Mutations in a minibinder against a gamma-glutamylcyclotransferase AIG2-like domain-containing protein

Target sequence: MFAIVYGTLKQGHSNNGILKNSKFVVGGVVRGFKLYYAGFPVAAPSEGDCIKVEVWDIGNPENDKTATETLQRLDWLEGYREDAPDGSMYLRKPVTVFTDDGGRVEGQMYVGNSRSWRDFKAMREMGKDETGIYQWP

Starting binder sequence: SRLLAILAAQPGLSAEEVMDEIARFVGENLPDRTPDGGRTPEDFERVISDLRDVRGEERNPEVREYLEVLIEATENYLRIFRRQLAER

This is the structural model for those sequences.
Amino acid sequence: MFAIVYGTLKQGHSNNGILKNSKFVVGGVVRGFKLYYAGFPVAAPSEGDCIKVEVWDIGNPENDKTATETLQRLDWLEGYREDAPDGSMYLRKPVTVFTDDGGRVEGQMYVGNSRSWRDFKAMREMGKDETGIYQWP
Amino acid sequence: SRLLAILAAQPGLSAEEVMDEIARFVGENLPDRTPDGGRTPEDFERVISDLRDVRGEERNPEVREYLEVLIEATENYLRIFRRQLAER
Repeated sequence: MFAIVYGTLKQGHSNNGILKNSKFVVGGVVRGFKLYYAGFPVAAPSEGDCIKVEVWDIGNPENDKTATETLQRLDWLEGYREDAPDGSMYLRKPVTVFTDDGGRVEGQMYVGNSRSWRDFKAMREMGKDETGIYQWP
Repeated sequence: SRLLAILAAQPGLSAEEVMDEIARFVGENLPDRTPDGGRTPEDFERVISDLRDVRGEERNPEVREYLEVLIEATENYLRIFRRQLAER
């Protein structure tokens, strides 16, 4: 399972320790999202926009206890509840990553839950890099 | 209020600069910590109280809307965090 991260879970960021038993694979971009800044990063749907991400291999949560624990800690951090997703802070969603080496991978990314965020337009956008891609510094 | 004091110490900030200070305050006092060990419900309550105090004095509609979004988001985090602790 690939975890796709764009914020505080990235290498060198405050929550990266959750991925201590996981492996960084590659950087890339996810299309159809922008980043908002609410003291922490929030990815939200936005046609024509892209966000900068990292791809992490967390192992197989179906048959590896360490991978199961990693996924549980990610869900805890993001406030994701699989049995009641509408009450979640972030939603865990499948996404396609366009990797820096020109390939594609499928993974899971935590995106803002519109039921928990009043109005994305009222939030401040993160800055873009020189290619127009949103990025959490 | 801590946040009111921070803003009062910096008179003449633009709306953009006020919103930058508010976002930094939330980030420094909330969830970029490790799970389970970083925060208590009281930490969330204090941030919410600080944001509400600033909203009560803020006249700029863009800044007030930003505060309302942050207050609602932080209240939702607190509700979810309390549920997580209760299920532990």

All structures and effects described here are computed predictions, not measurements.

(1) Engineered into the starting sequence, the mutations tyrosine 66 to tryptophan and glutamate 87 to tryptophan greatly loosen predicted binding. In the parent, Tyr66 hydrogen bonds to the backbone of target Tyr37 and rests against target Arg124, while Glu87 forms a salt bridge with target Arg81. The mutant cannot be placed reliably on the target. Added bulk or the lost charge may be responsible.

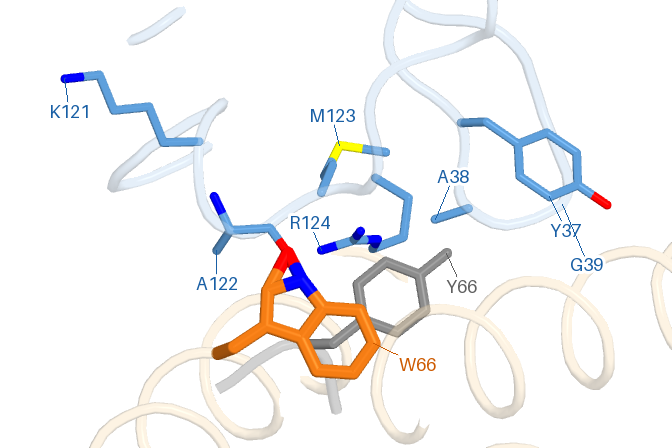
Tyrosine 66 to tryptophan near target Tyr37 and Arg124, with the old side chain gray, the new one orange and target residues blue. These views use one predicted model apiece and draw its polar contacts as dashes; the description keeps to bonds found in a majority of the models.

(2) For glutamate 16 to isoleucine with phenylalanine 81 to tyrosine, the prediction is essentially no change in binding. Ile16, in binder helix 2, gives up a salt bridge and only grazes target Arg124, suggesting that this charge pair is dispensable. Tyr81, in helix 4, lies against target Trp76 as phenylalanine does. The parent sequence is retained.

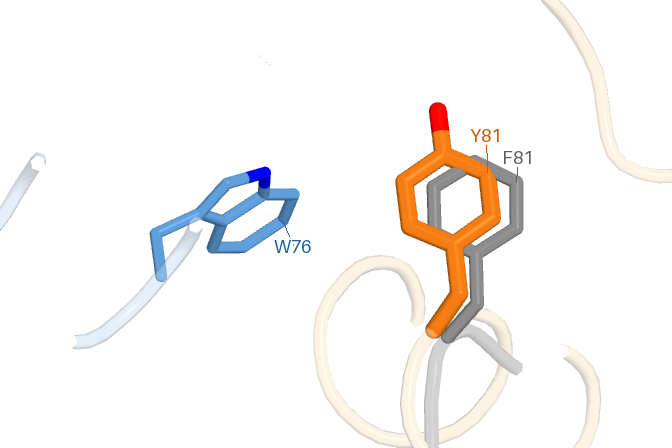
Phenylalanine 81 to tyrosine beside target Trp76.

(3) With asparagine 76 to serine and glutamine 84 to leucine, the binder is predicted to bind more weakly than the parent sequence. The original helix 4 amides hydrogen bond to the target backbone, Asn76 at Ser116 and Gln84 at Trp76. Serine is shorter and leucine cannot make such a bond, but the modelled complex is too uncertain to show what either does.

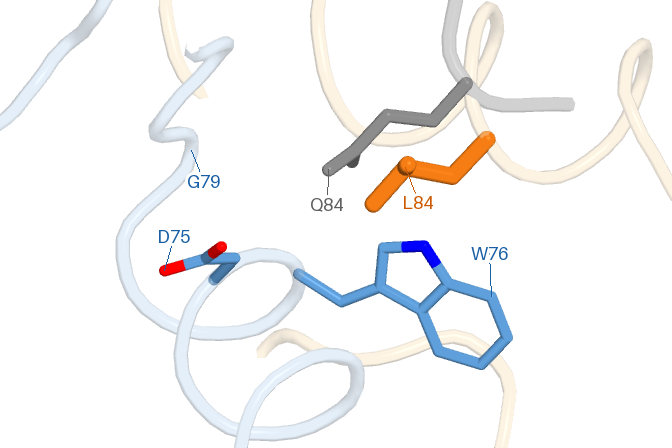
Glutamine 84 to leucine near target Asp75, Trp76 and Gly79.

(4) Through aspartate 32 to asparagine and tyrosine 77 to phenylalanine, the binder's predicted affinity rises sharply. Loop residue 32, previously at the fringe of target Ser14 and Asn15, now hydrogen bonds to Asn15 through its backbone. Phe77, in helix 4, keeps the contacts with target Phe40 and Met89 and adds Tyr90 and Trp117. This largely aromatic pocket plausibly prefers a ring with no hydroxyl to bury, although the two mutations are not tested separately. Binder Thr34 also settles against target Trp76 and Leu77, binder Phe81 leaves Trp76, and binder Glu65 pairs with target Arg118. This mutant becomes the parent sequence.

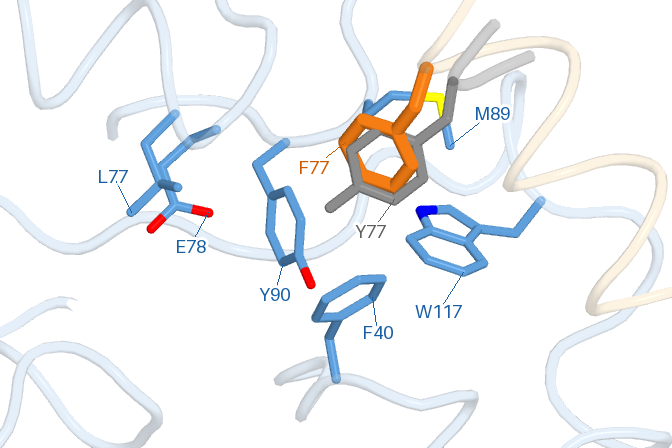
Tyrosine 77 to phenylalanine among target Phe40, Met89, Tyr90 and Trp117.

(5) Introduced into the new parent, arginine 33 to isoleucine and leucine 70 to methionine markedly loosen modelled binding. Arg33 reaches from the binder loop to target Phe40 and Leu77 and hydrogen bonds to the Leu77 backbone. The shorter, nonpolar Ile33 instead makes only a backbone hydrogen bond to target Asn15. Met70 touches target Ala38 as leucine does. Binder Thr34 leaves target Trp76 and the Glu65 salt bridge breaks, suggesting a wider shift that either mutation could cause.

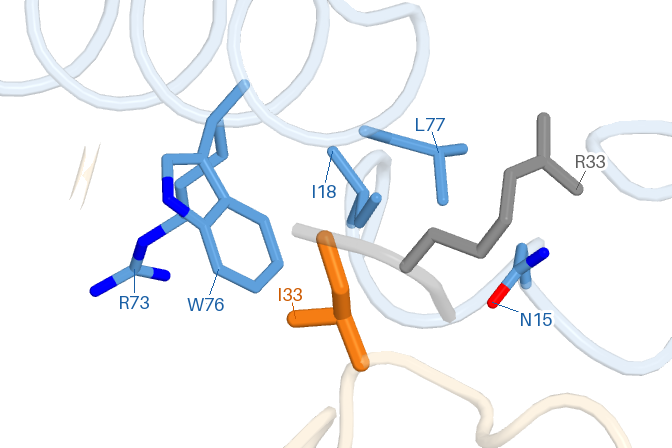
Arginine 33 to isoleucine near target Asn15, Trp76 and Leu77, with the old binder overlaid on the new pose.

(6) The prediction for glutamate 16 to aspartate with glutamate 68 to aspartate is little effect on binding. Asp16 forms a salt bridge with target Arg124, which Glu16 scarcely reaches in this parent, and Asp68 stays against target Arg118. As in mutant 2, a charge pair at position 16 appears to matter little. Neither mutation is kept.

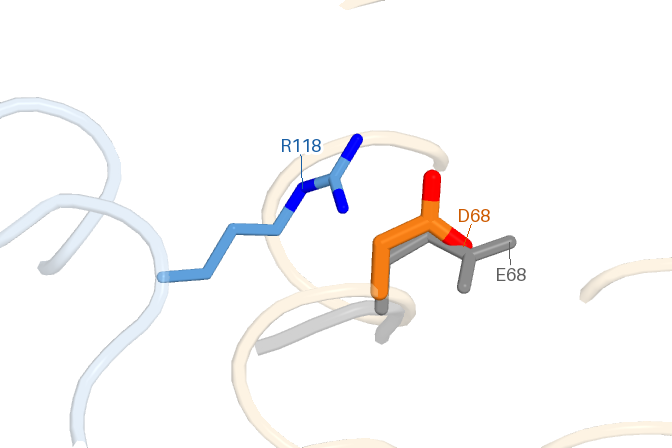
Glutamate 68 to aspartate beside target Arg118.

(7) Carrying glutamate 72 to aspartate, the binder is expected to bind more strongly than the parent sequence. Both acids lie on helix 4 against target Arg118, and the only other change is the loss of a hydrogen bond from binder Asp20 to target Tyr37. The shorter side chain may sit more comfortably beside the arginine, but the contacts do not explain the gain. Asp72 is carried forward.

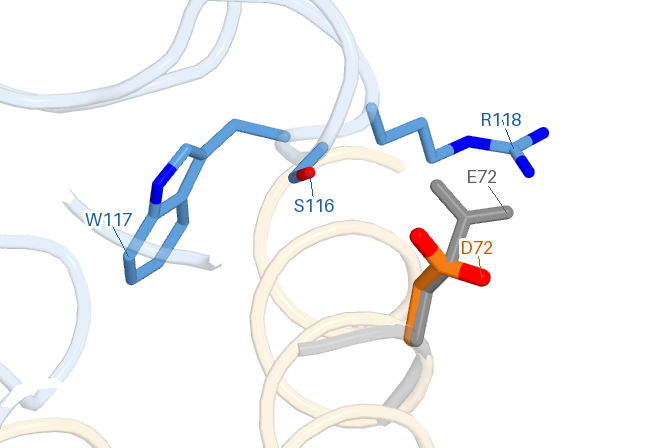
Glutamate 72 to aspartate near target Ser116, Trp117 and Arg118.

(8) With alanine 23 changed to glycine, computed affinity holds steady. The Ala23 methyl group in helix 2 rests on target Tyr37, whereas Gly23 hydrogen bonds to that residue through its backbone. The new bond may offset the lost packing and glycine's lower helix propensity. The parent keeps Ala23.

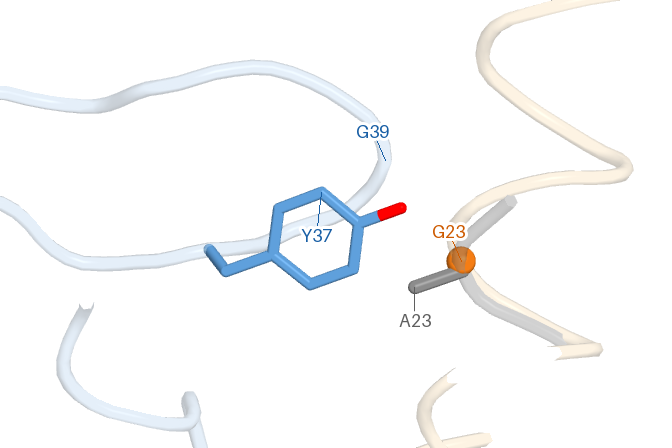
Alanine 23 to glycine near target Tyr37 and Gly39.

(9) Placed in the parent sequence, leucine 70 to phenylalanine greatly loosens predicted binding. The ring still meets target Ala38, but binder Met19, Asn32 and Glu65 lose their respective contacts with target Arg124, Asn15 and Ala122. Such scattered losses suggest that the space by Ala38 fits leucine closely and that another shape displaces the binder. Methionine may act similarly in mutant 5.

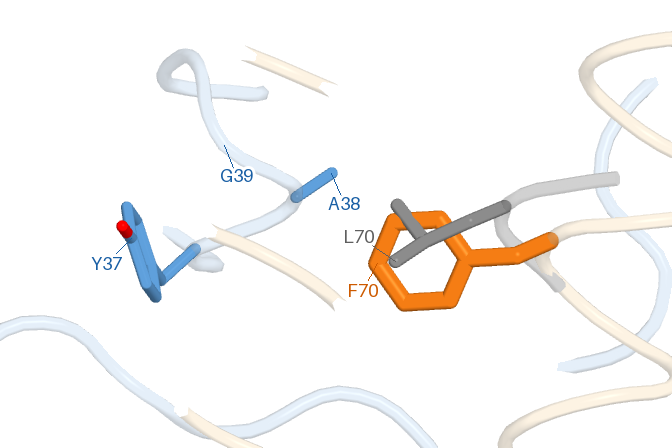
Leucine 70 to phenylalanine against target Tyr37, Ala38 and Gly39.

(10) For proline 31 to tryptophan, the model indicates much weaker binding. Pro31 makes only marginal contact with target Ser14 and Asn15, while Trp31 reaches target Phe40. However, binder Asn32 loses its hydrogen bond, and Thr34 leaves target Trp76 and Leu77. Replacing the rigid proline with a large ring probably rearranges the loop, at a cost that the new packing does not repay.

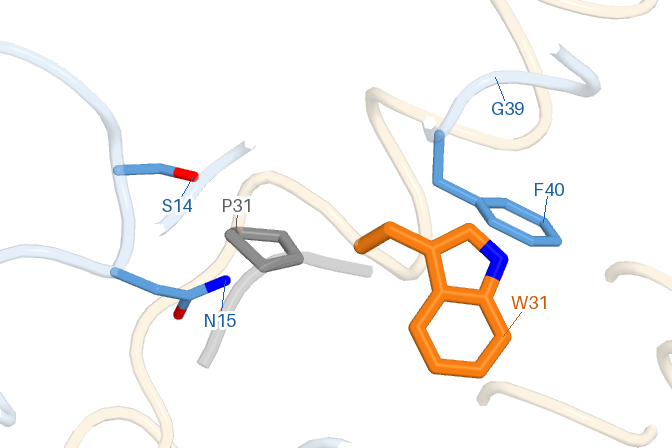
Proline 31 to tryptophan near target Ser14, Asn15 and Phe40.

(11) The binder bearing proline 35 to tyrosine and glutamate 87 to glutamine is predicted to bind far more weakly than the parent sequence. Tyr35 keeps the proline's contact with target Trp76 and extends to Arg73. Binder Thr34 again leaves Trp76, which Phe81 and Leu85 of helix 4 now touch. Residue 87 hardly reaches target Arg81 in either form, so the loop mutation is the likelier cause.

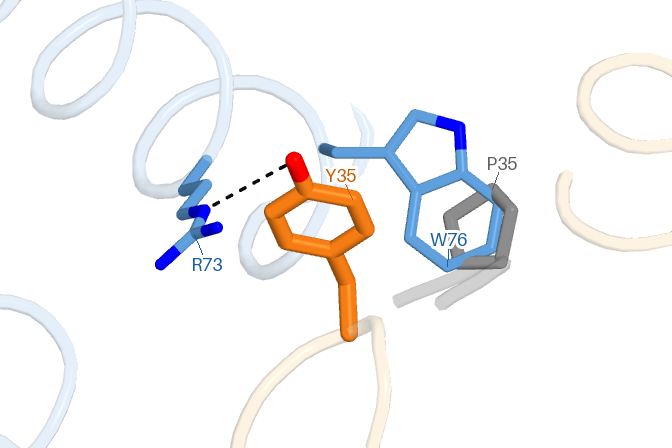
Proline 35 to tyrosine near target Arg73 and Trp76, with the old binder overlaid on the new pose.

(12) When aspartate 20 is changed to threonine and tyrosine 66 to histidine, predicted affinity rises. Thr20 replaces a salt bridge to target Arg124 with a hydrogen bond. His66 gives up the tyrosine's bond to target Tyr37 and its packing on Ala38, Met123 and Arg124, and bonds instead to the backbone of target Ala122. Binder Ala23 gains contact with target Ala38 and a backbone-to-backbone hydrogen bond with Gly39, although Asn32 loses its bond to target Asn15. A smaller ring at 66 may let helix 2 approach more closely, consistent with the poor result for tryptophan, but neither substitution is tested alone. Thr20 and His66 both enter the parent sequence.

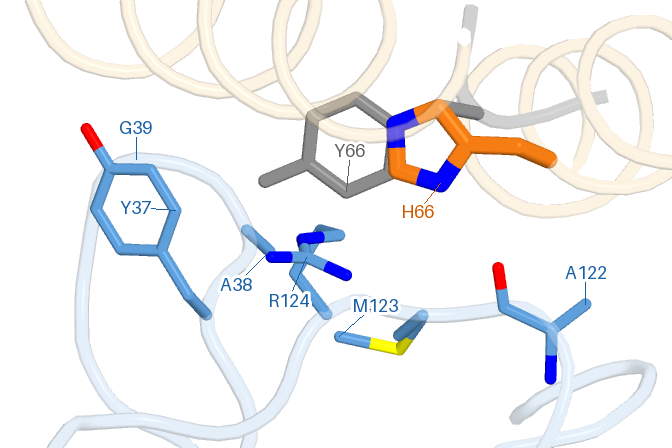
Tyrosine 66 to histidine near target Tyr37, Ala122, Met123 and Arg124.

(13) Engineered into this parent, glutamate 16 to tryptophan and alanine 23 to threonine severely loosen modelled binding. Trp16 lies against target Arg124 as glutamate does. Thr23 still touches target Tyr37 and Ala38 but lacks the backbone bond to Gly39, and the distant salt bridge between binder Glu87 and target Arg81 also breaks. Since glycine is tolerated at 23, the branched threonine may simply be too large, though Trp16 could contribute.

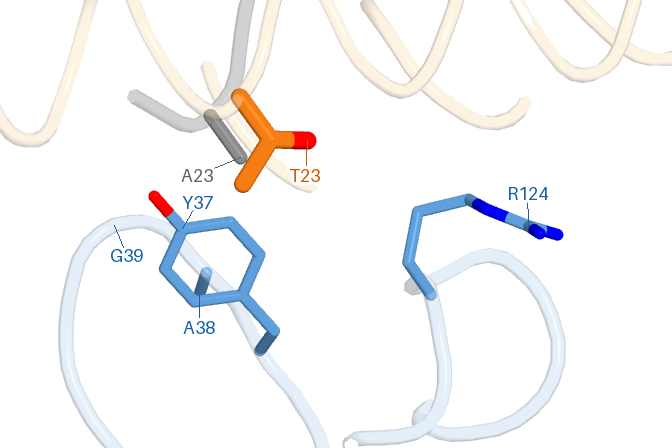
Alanine 23 to threonine near target Tyr37, Ala38 and Gly39.

(14) The prediction for glutamine 84 to methionine is a large reduction in binding. Methionine preserves the packing on target Trp76 but cannot hydrogen bond to its backbone. Binder Ala23, Thr34 and Val69 also lose contacts with target Gly39, Trp76 and Asp119, respectively. The glutamine amide thus appears to anchor the end of helix 4, which would also fit the result with leucine in mutant 3.

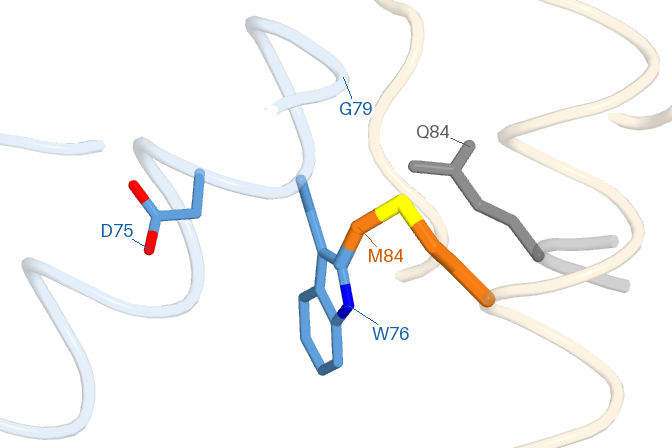
Glutamine 84 to methionine near target Asp75, Trp76 and Gly79.

(15) With proline 35 to methionine, the binder is expected to bind much more weakly than the parent sequence. Met35 still contacts target Trp76, but binder Thr34 moves from target Trp76 and Leu77 to Ile18. Binder Phe81 returns to Trp76, as in mutants 5, 10 and 11. With tyrosine giving a similar result, proline seems to matter for the loop shape that holds Thr34 in place.

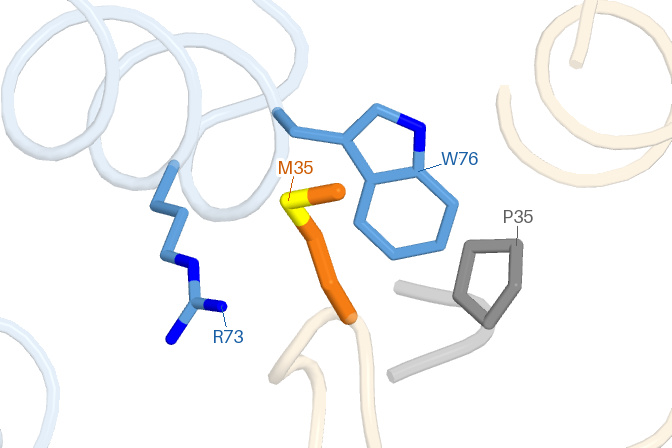
Proline 35 to methionine near target Arg73 and Trp76, with the old binder overlaid on the new pose.

(16) Through valine 69 to glutamate and glutamine 84 to methionine, computed affinity falls steeply. Val69, in helix 4, packs against target Arg118, Asp119 and Met123. Glu69 hydrogen bonds to the backbone of the first two and touches Trp117 and Met123, while binder Asp72 gains a salt bridge to Arg118. Met84 again lacks the bond to target Trp76, and binder Ala23 loses its bond to target Gly39. Because Met84 is very damaging alone, the result shows only that Glu69 does not rescue it.

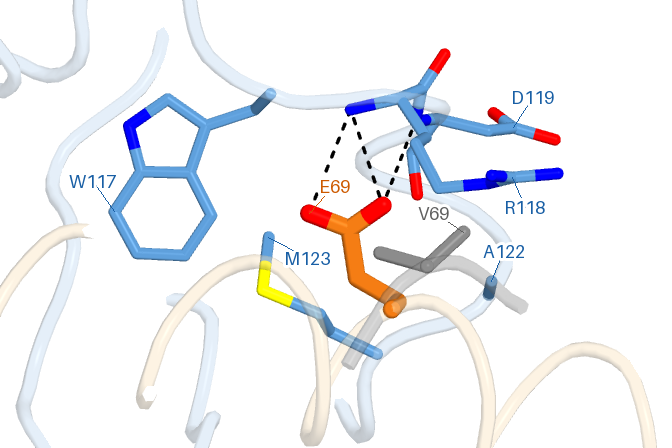
Valine 69 to glutamate among target Trp117, Arg118, Asp119 and Met123.

The best design is mutant 12, which carries Thr20, Asn32, His66, Asp72 and Phe77. It is predicted to bind far more strongly than the starting binder, with a confidently modelled interface.

Final binder sequence: SRLLAILAAQPGLSAEEVMTEIARFVGENLPNRTPDGGRTPEDFERVISDLRDVRGEERNPEVREHLEVLIDATENFLRIFRRQLAER

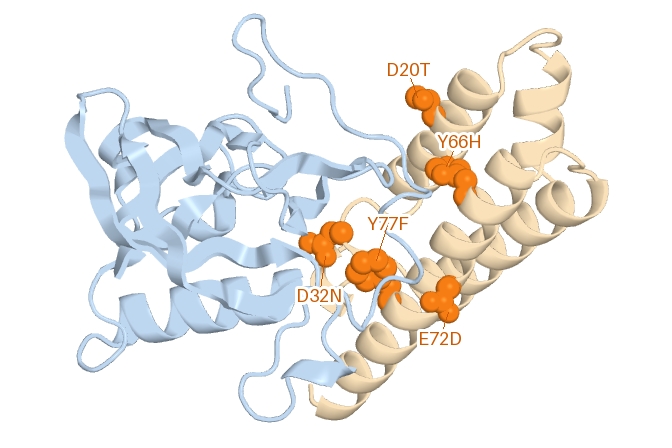
The final complex, with the target pale blue, the binder pale orange and side chains that differ from the start as orange spheres.

For this target, the predictions favor a binder whose helix 4 presents a nonpolar aromatic ring at 77 to target Phe40, Met89, Tyr90 and Trp117, and leucine at 70 to target Ala38. They favor an amide at 84, and possibly at 76, to bond with the target backbone at Trp76 and Ser116, and aspartate at 72 near target Arg118. A small residue at 23 suits the close approach to target Tyr37 through Gly39. Histidine at 66 with threonine at 20 suits the stretch from target Ala122 to Arg124, where salt bridges appear optional. The favored binder loop keeps Pro31 and Pro35, probably Arg33 as well, and holds Thr34 against target Trp76 and Leu77. The changes to avoid are replacing those prolines, making 84 nonpolar and placing a ring at 70, and probably adding bulk at 23 or 66, even where the new side chain makes contacts of its own.